Q: What are the target and the starting design?

A: The target is the molybdopterin synthase sulfur carrier subunit from Acidobacteriota: MKREICIRVMFFASTADVVGKRTIEVLVPEGSKSKELFDKLIAEFPELSDKKLLFAVNQEYANGNEVLRDGDEVAIFTPVSGG

The binder is a nanobody: QVQLQESGGGSVQAGGSLRLSCVASGSGYILLAMDWYRQAPGKQRELVAGIFGRDITYYGDFVKGRFTISRDNAKNTVYLQMDSLKPEDTAVYYCAALFRTGSRAYYEYWGHGTQVTVSS

This is the structural model for those sequences.
């Protein structure tokens, strides 16, 4: 019943600098919502909480209510600063 | 295998413009993101601009509206339009790309860089 799925997490802009990695794999329980993954990432990398973050799931902006599936791609950004 | 080639670098006087191009070649991949970074002598490499997926763009703080990233309809070429150039923009500019092949093979490739020199 409790199976884990694998999510590819990608860090962009200053979030990559904070984490020190471009990509990682994260295991979450099957049926997890994206917010649960976001919270797990902030717990693992607390310096992310100092930034205003945007998230995407499968190349679409995310609000935390997306149900994750195995192999989903999650991207993390800081918002556009000064264009 | 994927290859990246930067072009468009050169010398320009302050206030001038340059347009950088990065072409990704090869097949059998999904291009997830393309970024421009720069590195000046004695400084750490820093993000200039990037584009993720179709329309998510981001810029480094120092850009302040002077640079614009775009991609063409073919999705394998990314441009960096650099306006109002300052001597402080002098650096080697690198293209970096994140690709996926198959189901879960992720790669980050970097170009060799192109020199931008802005004289006062």
């Amino acid at each position: 019943m409790k199976r884990e799925i694998c999510i590819r997490v990608m860090f962009f802009a200053s979030t990559a600098d904070v984490v020190g990695k471009r990509t990682i794999e994260v295991l979450v329980p099957e049926g997890s919502k994206s917010k649960e993954l976001f919270d797990k990432l902030i717990a693992e990398f607390p310096e992310l909480s100092d930034k205003k973050l945007l998230f995407a799931v499968n190349q679409e902006y995310a609000n935390g209510n997306e149900v994750l599936r195995d192999g989903d791609e999650v991207a993390i950004f800081t918002p556009v600063s000064g264009g | 295998q994927v290859q990246l080639q930067e072009s468009g670098g050169g010398s320009v006087q302050a206030g001038g413009s340059l347009r950088l191009s990065c072409v990704a070649s090869g097949s059998g991949y999904i291009l997830l993101a393309m970024d421009w970074y720069r590195q000046a002598p004695g400084k750490q490499r820093e993000l200039v601009a990037g584009i993720f997926g179709r329309d998510i763009t981001y810029y480094g703080d120092f850009v302040k509206g002077r640079f614009t990233i775009s991609r063409d309809n073919a999705k394998n070429t990314v441009y960096l339009q650099m306006d109002s150039l300052k001597p402080e923009d002098t650096a080697v500019y690198y293209c970096a790309a994140l690709f996926r092949t198959g189901s879960r093979a992720y790669y980050e490739y970097w170009g060799h860089g192109t020199q931008v020199t802005v004289s006062s």

Numbering runs sequentially along each chain, without an antibody scheme. All structures and binding outcomes here are computed rather than measured.

Q: How does the nanobody sit?

A: Its A33, L47, F52, I56, Y58 and L98 cover a largely hydrophobic target patch including M10, F12, A13, Y61 and F77. Binder D35 and E108 form salt bridges with target R22, R100 with target E73, and R104 with target D70. Binder Y106 lies against target R8 and hydrogen-bonds to target E73.

Q: Is a candidate with binder substitutions F52→P and E108→D better, worse or tied?

A: Worse, by prediction, with no reliable placement. Proline removes the CDR2 ring covering target M10, F12 and F77, while aspartate shortens the reach toward target R22. Either could matter.

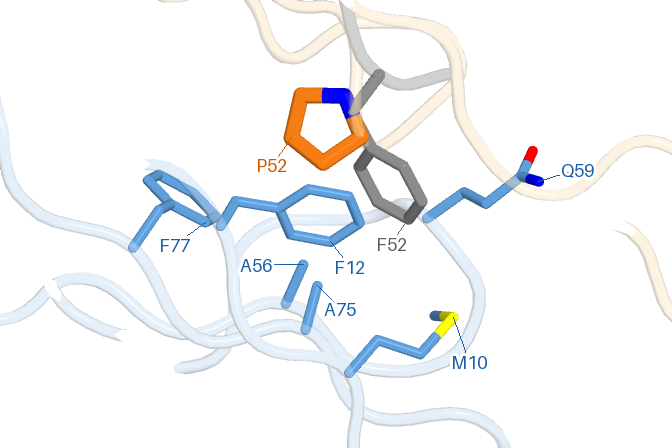
F52→P near target M10, F12 and F77, with the old side chain gray, the new orange and target residues blue. The close-ups each come from a single predicted structure, whose polar contacts are dashed; the description keeps to bonds found in a majority of the models.

Q: How do Y59→N and E108→K alter recognition?

A: Predicted recognition worsens, and the pose becomes uncertain. Binder Y59 only grazes the target's tail, but lysine replaces a salt bridge with a positive charge that might repel target R22.

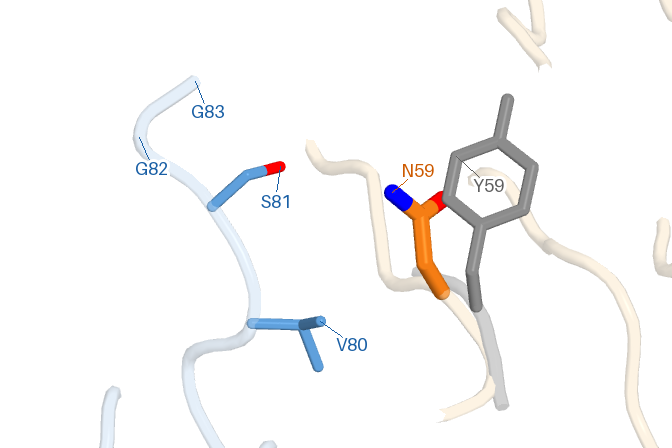
Y59→N beside target V80, S81 and G82.

Q: True or false: Y58→H with Y106→F boosts affinity.

A: False; predicted affinity falls, and no dependable pose emerges. Histidine offers less hydrophobic surface to target F12 and F77, and phenylalanine lacks the hydroxyl for bonding to target E73.

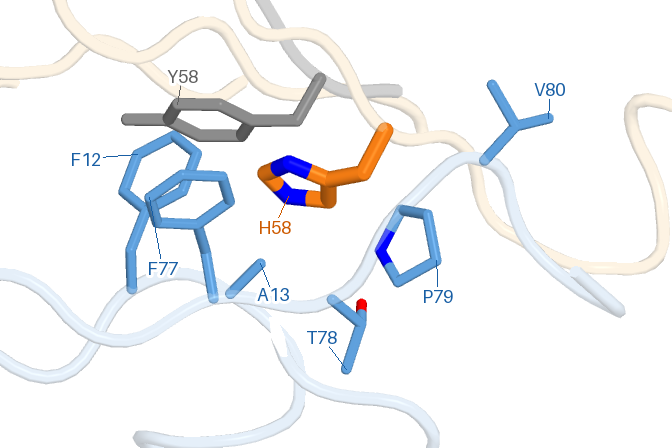
Y58→H near target F12 and F77.

Q: After L32→I and Y106→D, is binding more or less avid?

A: Less avid, the modelling suggests, with placement unresolved. Binder L32 makes only marginal contact. Aspartate removes the ring against target R8 and could put a negative charge beside target E73.

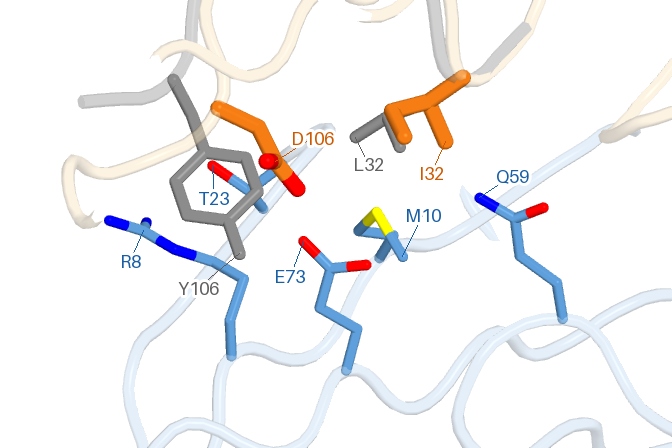
Y106→D and L32→I overlaid on the earlier pose, near target R8, Q59 and E73.

Q: Would D35→G with R100→V bind less well than the running best?

A: Yes, less well in the prediction, and without a settled pose. Neither new residue can keep its predecessor's salt bridge, to target R22 and E73 respectively.

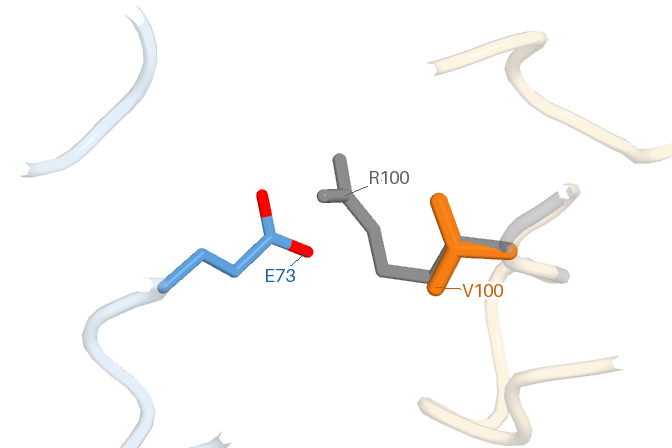
R100→V overlaid on the earlier pose, beside target E73.

Q: How would you tag I56→L with Y106→R: better, worse or tie?

A: Worse, as computed, with no trustworthy pose. Leucine reshapes the side chain touching target Y61 and F77. Arginine could pair with target E73, but might also repel target R8.

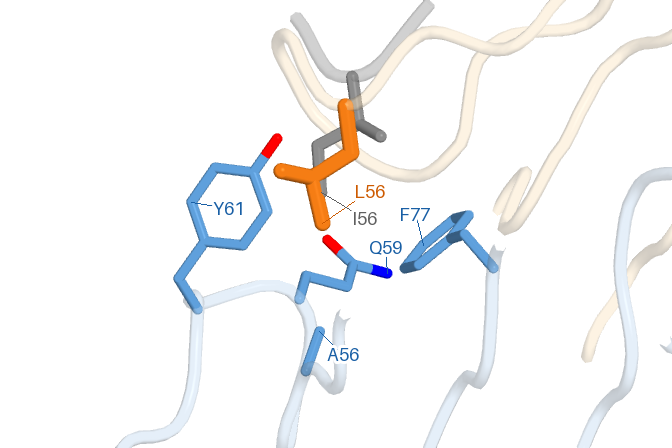
I56→L near target Y61 and F77.

Q: What do R100→G and Y106→D do to recognition?

A: It is predicted to worsen, and placement is unclear. Target E73 loses both its salt-bridge and hydrogen-bond partners, and may face another acid. The starting design remains the running best.

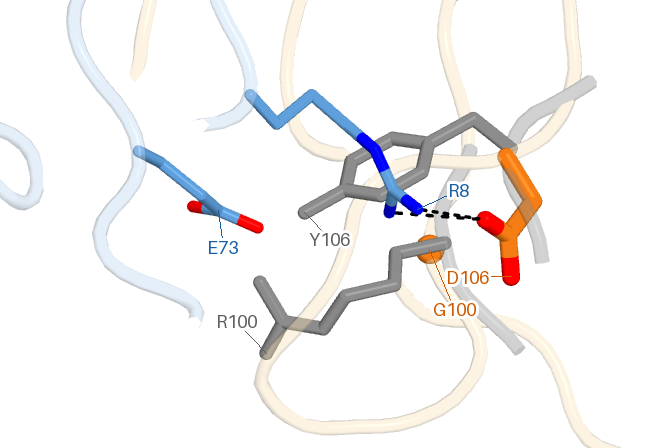
Y106→D and R100→G near target R8 and E73.

Q: True or false: Y58→W with L98→F raises affinity.

A: True, predicted affinity rises. Binder W58 keeps target F12 and F77 and adds A13. Binder F98 extends from target M10 to R22 and T23, while binder F52 trades target F77 for A56. Larger rings plausibly cover the patch more fully, though their contributions cannot be separated. Both carry forward.

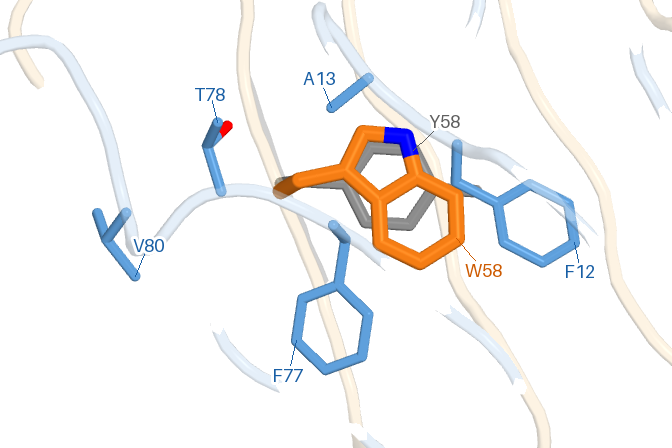
Y58→W near target F12, A13 and F77.

Q: Do L32→K and Y106→W make binding more or less avid?

A: Far less avid, by prediction, with no reliable pose. Binder L32 rests against target E73 in the running best, so both substitutions disturb that residue's surroundings. Tryptophan is also bulkier than tyrosine and lacks its hydroxyl.

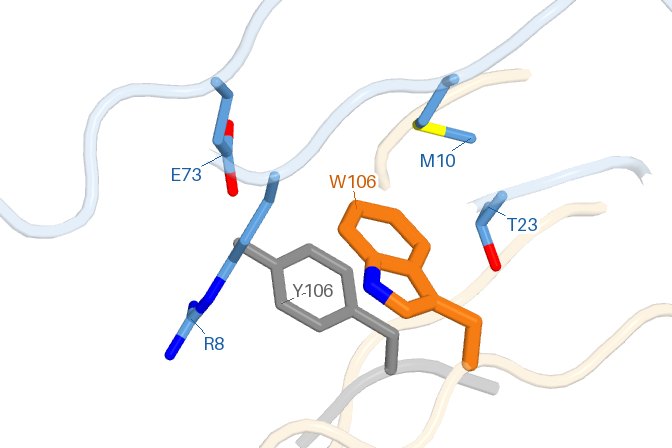
Y106→W near target R8 and E73.

Q: Would D35→Y with Y106→Q bind less well than the running best?

A: Yes, it is expected to. Binder Y35 merely brushes target R22, losing the salt bridge. Binder Q106 touches target R8 and M10 but gives up the hydrogen bond to E73. These polar losses may explain the decline.

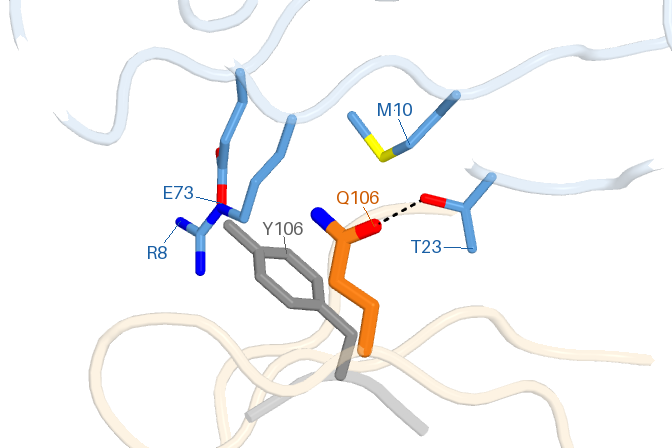
Y106→Q near target R8, M10 and E73.

Q: Better, worse or tie for I30→T with F52→L?

A: Far better, as modelled. Binder position 30 has no consistent contact before or after. Binder L52 keeps target F12 and Q59 but releases M10, A56 and A75, while binder F98 gains target F12. The smaller leucine may let neighbours settle, but contacts alone do not explain so large a gain. Both substitutions join the running best.

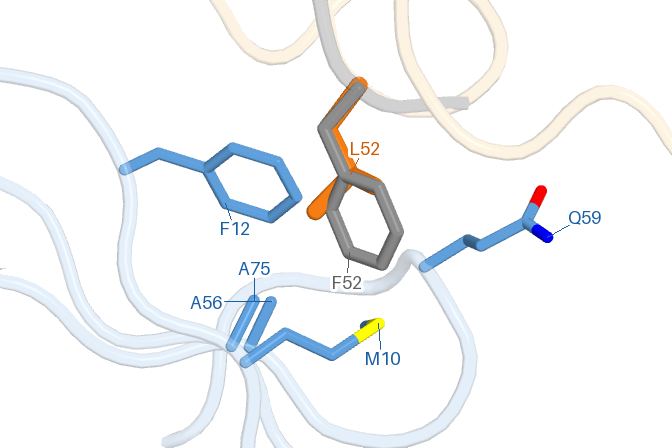
F52→L near target M10, F12 and Q59.

Q: How does recognition respond to Y29→R with L52→F?

A: Predicted recognition worsens sharply, and the pose becomes doubtful. Restoring the ring beside target F12 and Q59 may crowd the site. Binder Y29 has no lasting target contact, but changing it could affect CDR1's shape, so this does not isolate position 52.

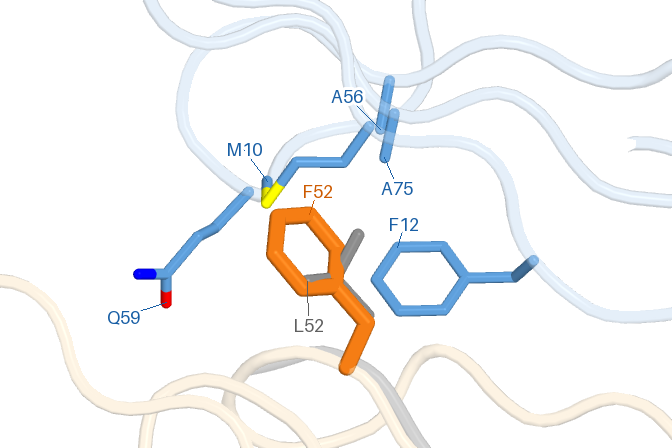
L52→F near target M10, F12 and Q59.

Q: True or false: T57→W with F98→W boosts affinity.

A: False; computed affinity drops steeply. Binder position 57 only skims target Y61 either way. Binder W98 retains target F12, R22 and T23 but loses M10, perhaps because its larger ring fits differently.

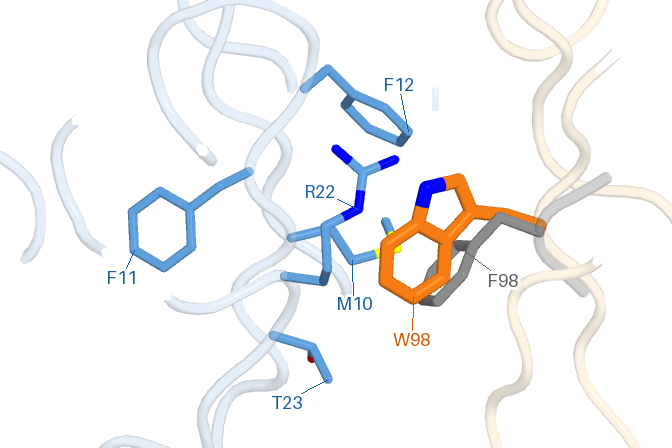
F98→W near target M10, F12, R22 and T23.

Q: Is binding more or less avid after G53→S and I56→V?

A: Much less avid, the prediction says. Binder S53 hydrogen-bonds to the backbone of target Q59, which glycine hardly reaches. The shorter V56 keeps target Y61 and F77 but loses E60. Reduced packing or lost glycine flexibility could outweigh the new bond.

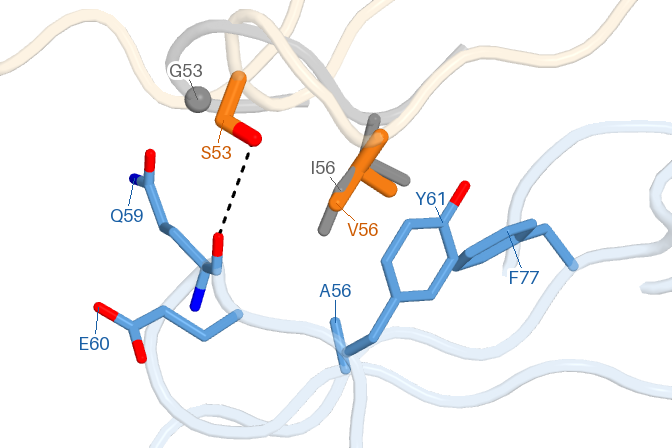
I56→V and G53→S near target Q59, E60, Y61 and F77.

Q: Would L32→S with G53→N bind less well than the running best?

A: Yes, far less well by prediction, with no convincing placement. Serine removes leucine's bulk against target E73, and asparagine may constrain CDR2 near target Q59.

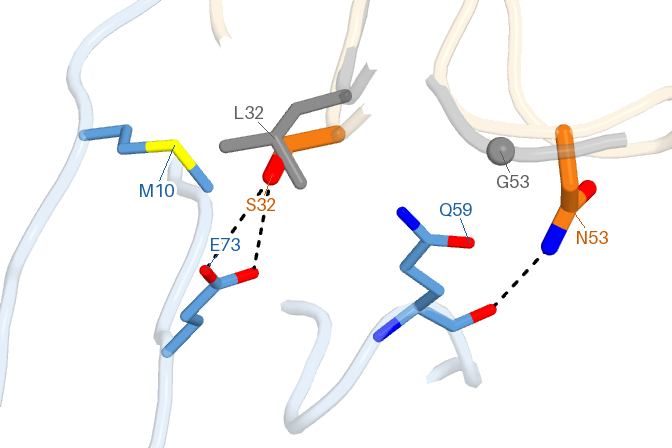
L32→S and G53→N near target M10, Q59 and E73.

Q: Which tag suits D35→Y with R100→H: better, worse or tie?

A: Worse, by a wide predicted margin. Binder Y35 contacts target F12 and hydrogen-bonds to R22, while binder H100 scarcely reaches target E73. Two salt bridges disappear, and the new contacts apparently do not compensate.

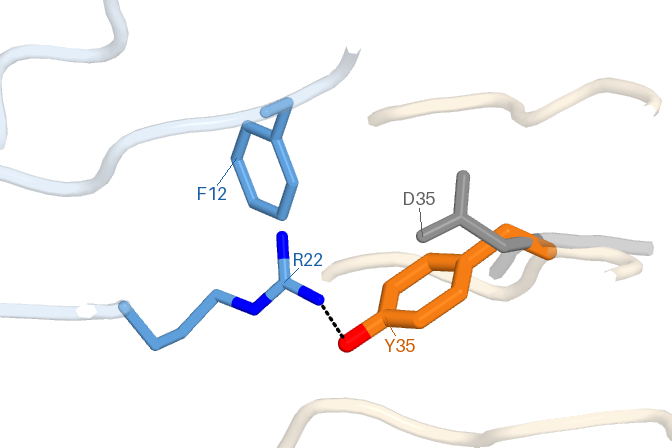
D35→Y near target F12 and R22.

Q: How do G53→I and F98→M change recognition?

A: It worsens in the model. Binder residues 32, 53 and 54 gain backbone hydrogen bonds to target Q59, and binder L52 reaches target A75. However, binder M98 keeps only target M10, losing F12, R22 and T23. Losing that ring or the glycine may be the cost.

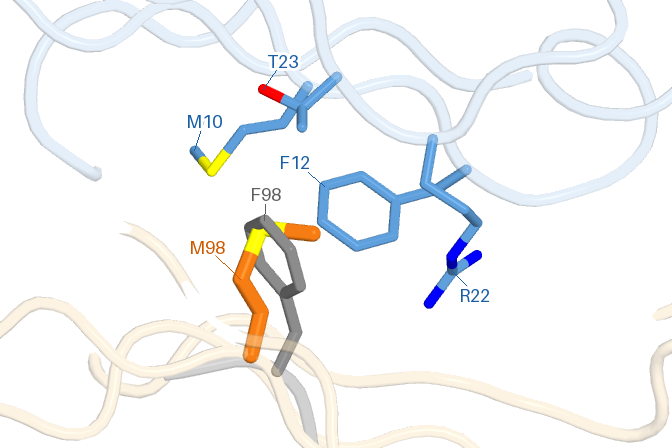
F98→M near target M10, F12, R22 and T23.

Q: True or false: Y59→H with R104→Q increases affinity.

A: True, predicted affinity goes up. Where tyrosine grazes the target's tail, binder H59 forms backbone-to-backbone hydrogen bonds with target P79 and S81. Binder Q104 exchanges the salt bridge to target D70 for packing on R8 and a hydrogen bond to G71's backbone. Either change may help, and both are kept.

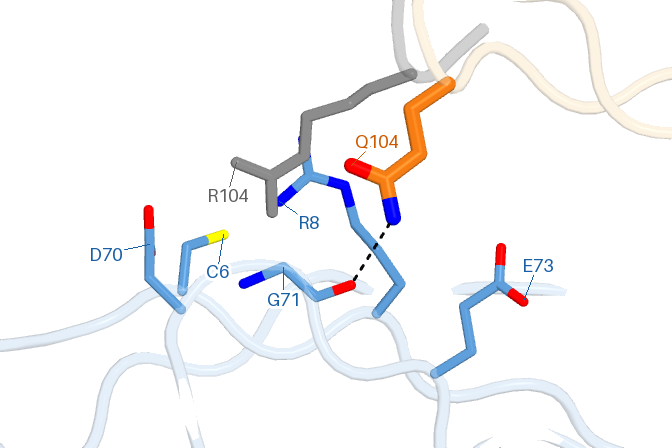
R104→Q near target R8, D70 and G71.

Q: Which design is best overall?

A: That candidate, which carries I30→T, F52→L, Y58→W, Y59→H, L98→F and R104→Q. It has a confidently modelled interface and is predicted to bind far better than the start.

Its sequence is: QVQLQESGGGSVQAGGSLRLSCVASGSGYTLLAMDWYRQAPGKQRELVAGILGRDITWHGDFVKGRFTISRDNAKNTVYLQMDSLKPEDTAVYYCAAFFRTGSQAYYEYWGHGTQVTVSS

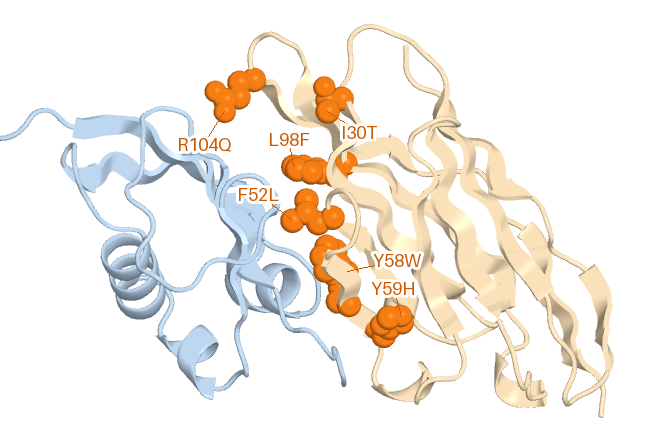
The final complex, with the target pale blue, the binder pale orange and side chains differing from the start as orange spheres.

Q: What does this target want from a binder?

A: The predictions favor fitted hydrophobic coverage around target M10, F12 and F77: tryptophan at binder position 58, phenylalanine at 98, leucine at 52 and isoleucine at 56, supported by A33 and L47. Around that core, they favor acidic E108 facing target R22, with D35 retained, and R100 and Y106 engaging target E73. Neutral, polar Q104 suits target R8 and G71, while the backbones of binder H59 and D61 pair with the target's tail.

They argue against replacing binder L32, G53 or Y106, removing the charges at 35, 100 or 108, and enlarging 98 to tryptophan. Since every substitution comes paired with another, these preferences remain inferences.